# A nanobody against a CoA-binding domain-containing protein

## The starting design and its site

The target was a CoA-binding domain-containing protein, possibly a single domain of it, and the binder was a nanobody (VHH) of 113 residues. Nothing was measured: every structure and outcome here came from a structure prediction model.

Target sequence: MYGDEAAVRKILTGLGDTWAIVGLSSNQRRAAYGVAEVLQRYGKRVVPVHPKAETVHGEQGYASLADIPFDVDVVDVFVNSDLAGAVADEAVSKGAKAVWFQLDVIDEAAYDRTRAAGLEMVMDRCPAIEIPRLG

Starting design: DVQLQASGGGSVQAGGSLRLSCVASQNLPPNAAVGWYRQVPGSQRERVALIILGGAEYAGSVEGRFTISRDNAKNSIYLQMNNLKPEDSAVYYCRAQSLGTYWGQGTQVTVSS

Residues are numbered sequentially along each chain, without an antibody numbering scheme.

The nanobody sat across helices and loops of the target. In its CDR2, I52 rested against target A31 and C126, while L53 lay on target G34, V35, V38 and A128. Binder E57 leaned on target R30 and hydrogen-bonded to the backbone of target A31.

The framework met the acidic target residue D104, with Y37 supplying a hydrogen bond and R47 a salt bridge. In CDR3, R95 formed salt bridges with target D104 and D124, Q97 touched target I129 and hydrogen-bonded to the backbone of target D124, and L99 lay against target R133. CDR1 added a hydrogen bond from N31 to the backbone of target A128.

Each variant was built on and compared with the current lead, initially this design.

## CDR2 against the target helices

L53Y + E57I, both in CDR2, scored far below the starting design. The leucine had covered a nonpolar patch around target V35, and the glutamate had bonded to the backbone of target A31. The model could not place the variant with confidence. Tyrosine may have been too bulky for the patch, and an isoleucine side chain cannot hydrogen-bond, but the effects of the two edits could not be separated.

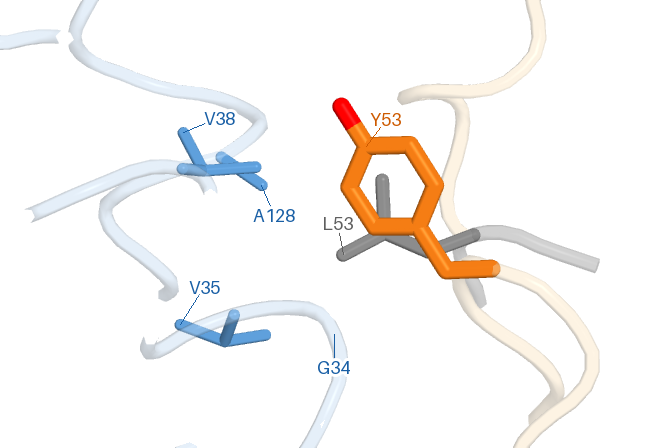
L53Y with target G34, V35, V38 and A128, showing the old side chain in gray, the new one in orange and target residues in blue. In every panel, a dashed line is a polar contact in that particular model; the text counts only contacts that most of the models share.

## CDR3 beside target I129 and R133

S98Y left predicted affinity about the same and was not kept. Like serine, tyrosine only grazed target I129 and R133, so the ring apparently found little to grip. Contacts shifted elsewhere without net benefit: among other changes, binder L50 reached target L103, while binder R95 lost its salt bridge to target D124.

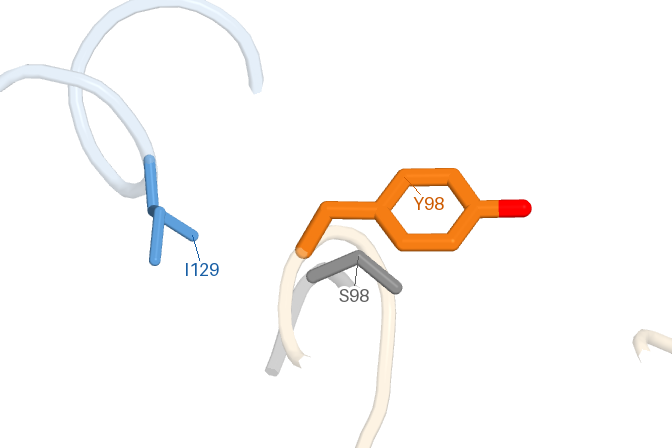
S98Y beside target I129.

S98L made the nanobody less likely to bind, by the model, and the starting design remained the current lead. Leucine also stayed at the fringe of target I129 and R133, while binder Q97 gained a contact with target L103. These contacts did not explain the decline.

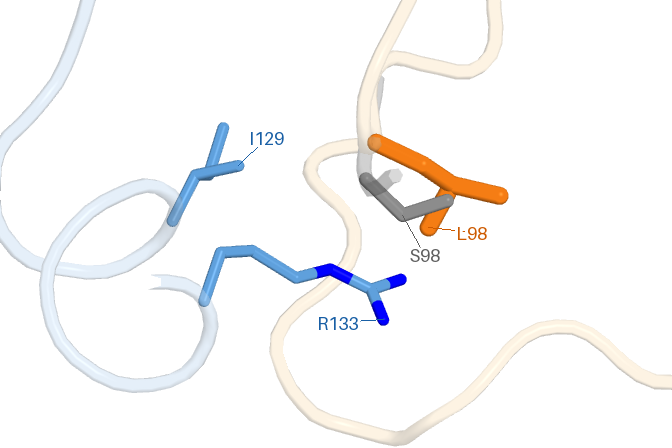
S98L beside target I129 and R133.

## CDR1, CDR2 and the target R29 loop

A56I, in CDR2, scored above the starting design and became the current lead. Alanine had only brushed target R29, whereas isoleucine formed a backbone-to-backbone hydrogen bond with it. Because that bond does not involve the side chain, the β-branched residue may have helped by favoring an extended backbone.

Binder L50 also settled against target L103, binder I52 reached target I129, and binder S98 gained a backbone hydrogen bond to target R133. In exchange, binder R95 and Q97 let go of target D124, and binder L99 eased off target R133. Several of the same gains had appeared with S98Y to no benefit, so they were at most a partial explanation.

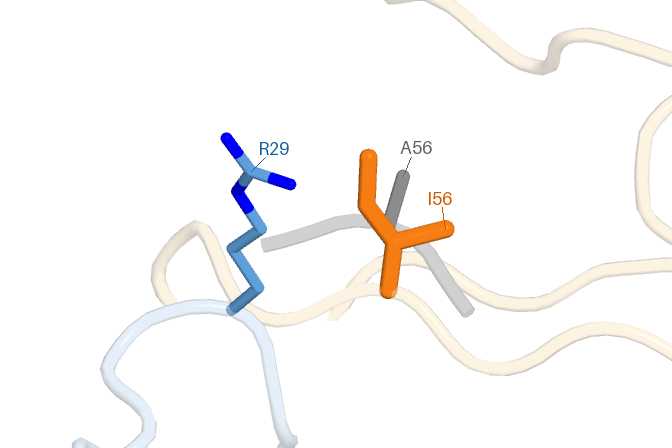
A56I beside target R29.

P30G, in CDR1, scored level with the current lead and was not carried forward. Neither proline nor glycine held a lasting contact with the target. Exchanging a rigid residue for a flexible one seemed to matter little at this position.

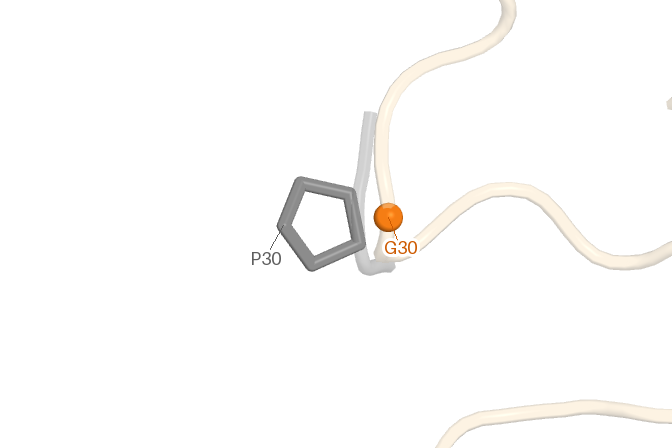
P30G, with no target residue near enough to be drawn.

With E57Q, in CDR2, predicted affinity was far lower. In the current lead, the glutamate lay against target R30 and A31, forming a salt bridge with the arginine and a hydrogen bond with the alanine backbone. The variant had no reliable placement. Glutamine has nearly the same shape but no charge, which suggested that the negative charge facing target R30 was what mattered.

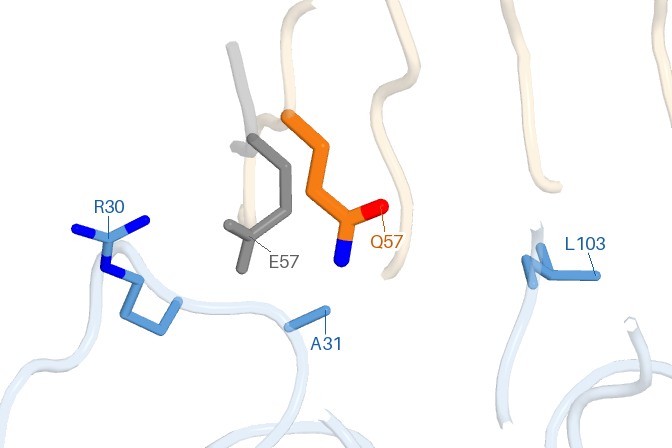
E57Q with target R30, A31 and L103.

G54Y, also in CDR2, was far less likely to bind, by the model. The glycine had made no persistent target contact, and the tyrosine variant could not be positioned with confidence. With no direct interaction to lose, one possible cause was a rigid ring crowding the nearby target helix.

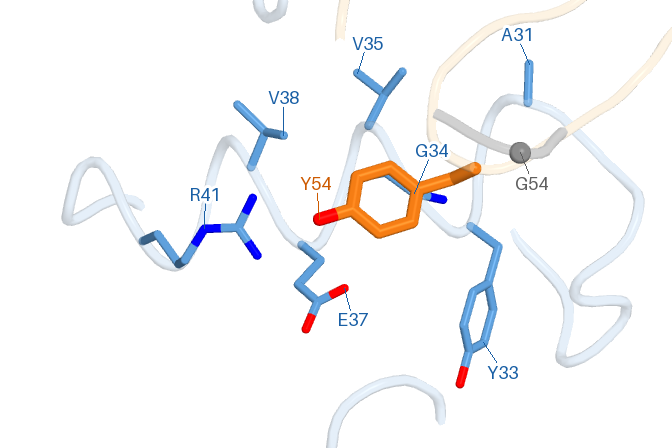
G54Y laid onto the earlier design's pose, near target A31, Y33, G34, V35, E37, V38 and R41.

G55Q, at the next position, scored far below the current lead. Glycine had skimmed target R29, R30 and A31, and glutamine added a hydrogen bond to the backbone of target Q28. However, binder I56 lost its bond to target R29, binder E57 its packing against target R30, and binder I52 its contact with target I129. The added side chain probably displaced CDR2, and renewed bonds from binder R95 and Q97 to target D124 did not compensate.

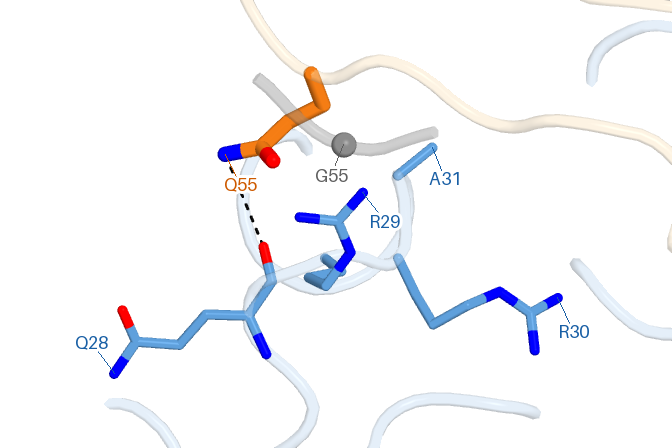
G55Q with target Q28, R29, R30 and A31.

## The base of CDR3 and target D104

R95P gave a far lower predicted affinity. The arginine had formed a salt bridge with target D104, and the model found no dependable arrangement for the variant. Proline removes both the charge and a backbone hydrogen-bond donor, so it may have disturbed the base of CDR3 as well as the ion pair.

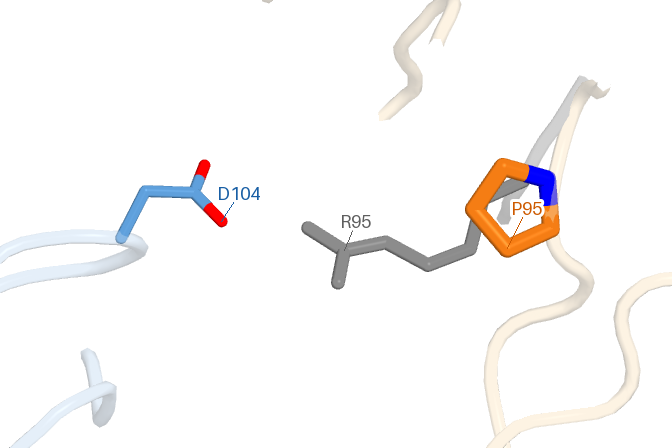
R95P laid onto the earlier design's pose, beside target D104.

## The CDR loops around target A31 and I129

G55S + G100Y, in CDR2 and CDR3 respectively, scored far below the current lead. Binder G55 had sat lightly against target R29, R30 and A31, and binder G100 against target R133. No trustworthy complex emerged for the variant. Even serine may have been too large at position 55, although the tyrosine could equally have been responsible.

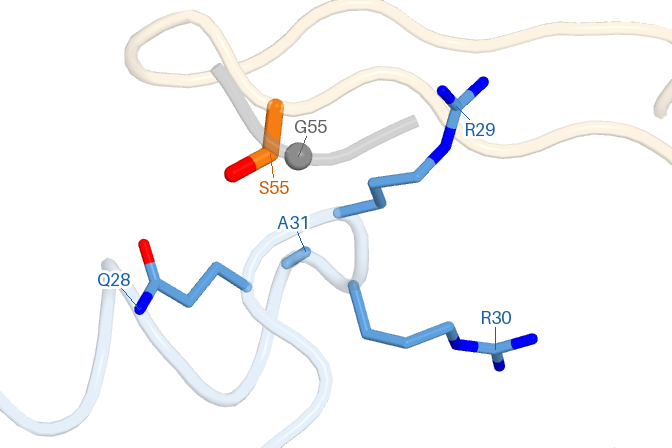
G55S with target Q28, R29, R30 and A31.

A33Y + I52Y, in CDR1 and CDR2, left the nanobody far less likely to bind, by the model. Binder A33 had been just within reach of target L103 and I129, and binder I52 had nestled among target A31, C126 and I129. The variant's position on the target was uncertain. Two aromatic rings plausibly overfilled this space, though neither edit was tried alone.

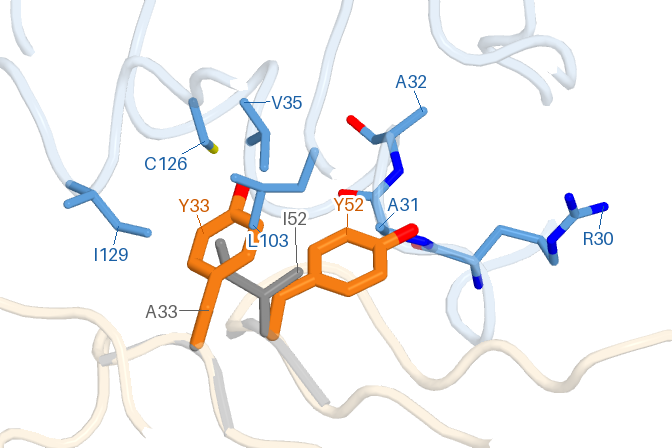
A33Y + I52Y laid onto the earlier design's pose, with target residues including A31, V35, L103, C126 and I129.

With G54K, in CDR2, predicted affinity was higher, and the edit joined A56I in the current lead. Where glycine had made no lasting contact, lysine brushed target Q28 and R29. Binder S98 and L99 lost backbone hydrogen bonds to target R133, so the contacts offered no clear reason for the gain. A flexible lysine may turn toward solvent where tyrosine could not, which would explain why it was tolerated.

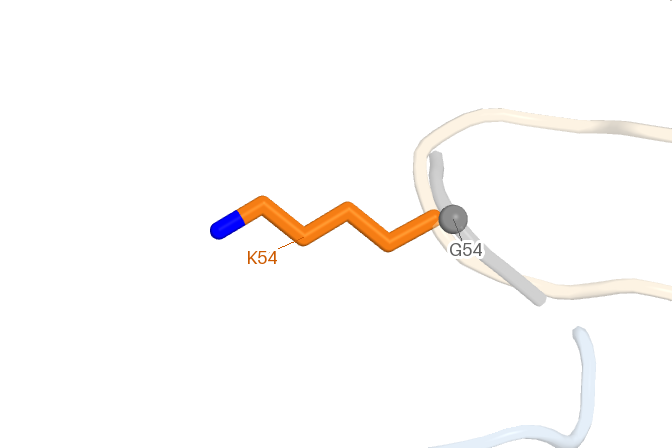
G54K, with no target residue near enough to be drawn.

G55V scored far below this new lead. Valine pressed against target R29, R30 and A31, which glycine had only skimmed. Binder I52 came away from target A31, and binder R47 and L50 lost their hold on target L103. Contacts with target V38 and D124 returned without rescuing the variant. As with glutamine, extra bulk here appeared to shift the surrounding interface.

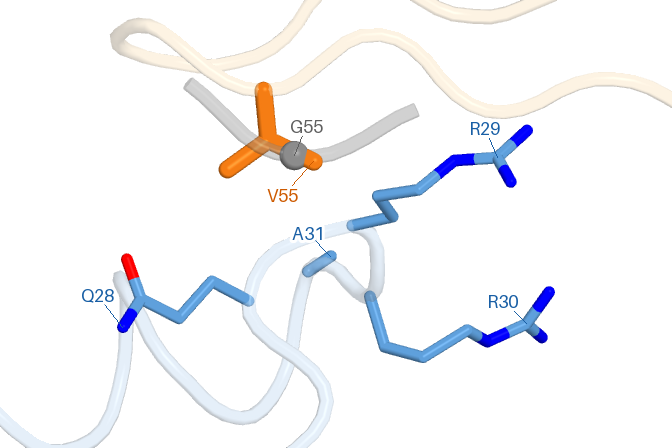
G55V with target Q28, R29, R30 and A31.

S98K, in CDR3, lowered predicted affinity sharply. Serine had grazed target I129 and R133, whereas lysine grazed only I129, and binder L99 moved against target R133. These small changes did not account for so large a drop. Repulsion between the lysine and target R133 was a possibility, consistent with the milder outcomes of uncharged tyrosine and leucine on the starting design.

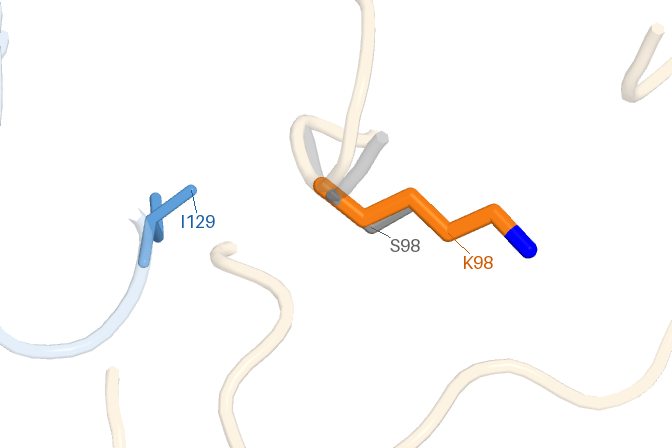
S98K beside target I129.

G55W, back in CDR2, was far less likely to bind than the current lead, by the model. In place of glycine's light touch on the target R29 loop, tryptophan lay on target G34. Binder L53 lost target G34 and V35, and binder I52 lost target A31. The ring seemed to displace its own neighbors, a cost that new polar contacts with target I129 and D124 did not offset.

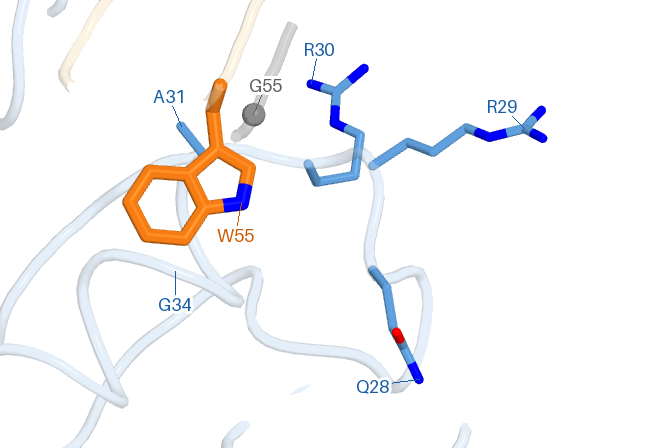
G55W with target Q28, R29, R30, A31 and G34.

L50M + E57Y, both in CDR2, scored far below the current lead. The leucine had rested on target L103 and the glutamate had paired with target R30, but the variant could not be placed reliably. Loss of the negative charge was a likely cause, given E57Q, while the effect of methionine alone remained unknown.

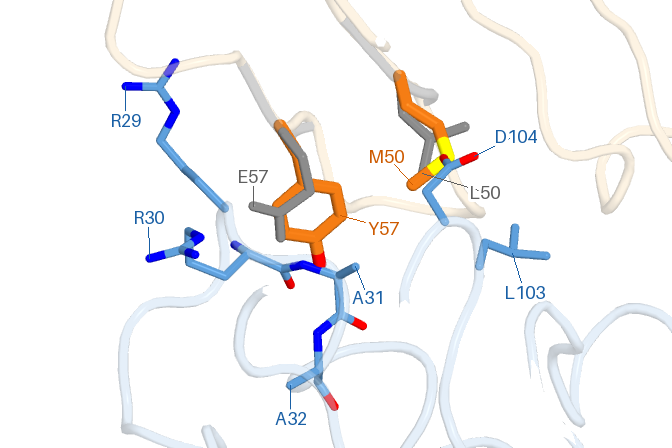
L50M + E57Y laid onto the earlier design's pose, with target residues including R30, A31, L103 and D104.

## CDR3 and the target aspartates

Q97R + L99G was more likely to bind, by the model, and both edits entered the current lead. Binder Q97 had by then only brushed target L103 and I129. Arginine reached target D124, forming a salt bridge with its side chain and a hydrogen bond to its backbone, and also lay against target M1. Position 99 stayed peripheral, with leucine grazing target R133 and glycine grazing target I129 and R133. The new charge pair was the likelier source of the gain, but no variant separated the edits.

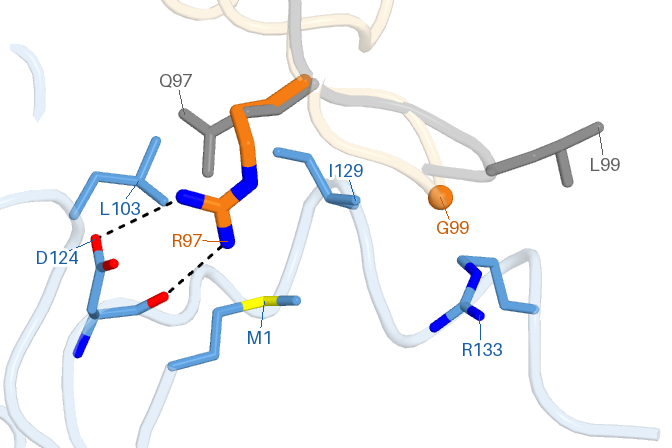
Q97R + L99G with target M1, L103, D124, I129 and R133.

R95T scored below the current lead and was not kept. The arginine's salt bridge to target D104 disappeared, and threonine made no stable contact in its place. Binder R97 picked up a salt bridge with target D104 but lost its hydrogen bond to the backbone of target D124, while binder I52 shifted from target I129 to L103. R97 appeared to cover only part of the missing arginine's role.

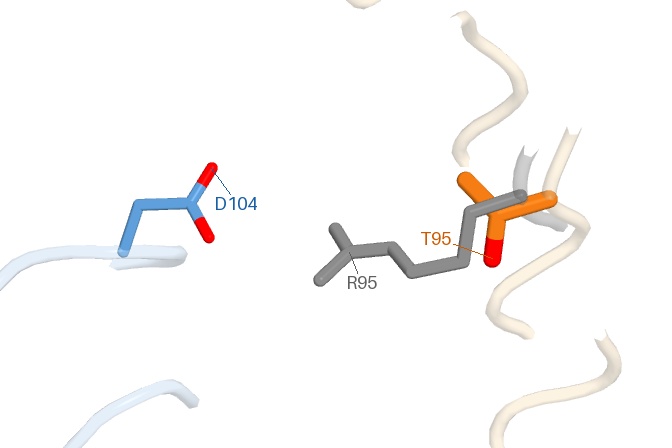
R95T beside target D104.

## The whole interface

The best design carried G54K + A56I + Q97R + L99G. Its predicted affinity was far higher than that of the starting design, and its interface was modelled with confidence.

Final design: DVQLQASGGGSVQAGGSLRLSCVASQNLPPNAAVGWYRQVPGSQRERVALIILKGIEYAGSVEGRFTISRDNAKNSIYLQMNNLKPEDSAVYYCRARSGGTYWGQGTQVTVSS

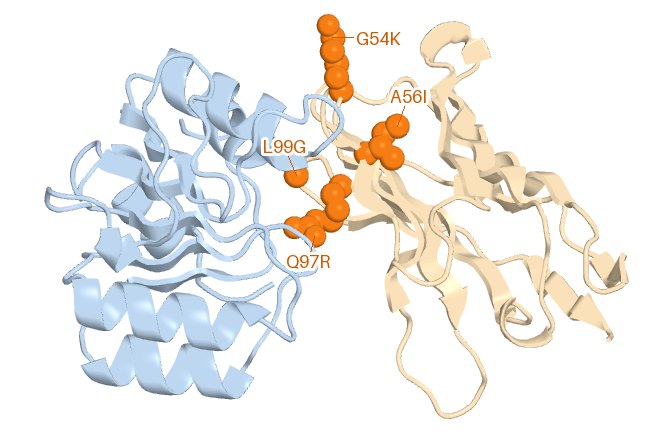
The final complex, with the target in pale blue, the binder in pale orange and the side chains that differ from the start as orange spheres.

## What this site favors

The predictions favored complementary charges around a nonpolar center. Target R30 was best met by glutamate at binder position 57, where even glutamine was costly. Target D104 was held by binder Y37, R47 and R95, and both replacements of R95 lowered predicted affinity. Arginine at binder position 97 reached target D124 and was favored together with glycine at 99. Contact with D124 was not sufficient, however, since it also appeared in low-scoring variants with disrupted CDR2 contacts.

The nonpolar contacts came largely from the aliphatic binder residues L50, I52 and L53, facing target L103, the A31 to V35 stretch, and C126, A128 and I129. These binder positions were edited only in pairs with other sites, so their individual tolerances remained open. Nearby, the model favored lysine at 54, glycine at 55 and isoleucine at 56.

The predictions argued against adding a side chain at binder position 55, removing the charge at 57 or 95, and placing tyrosine at 54 or leucine or lysine at 98. They favored designs that reached the target's charged residues while leaving CDR2 closely seated against target R29, R30 and A31.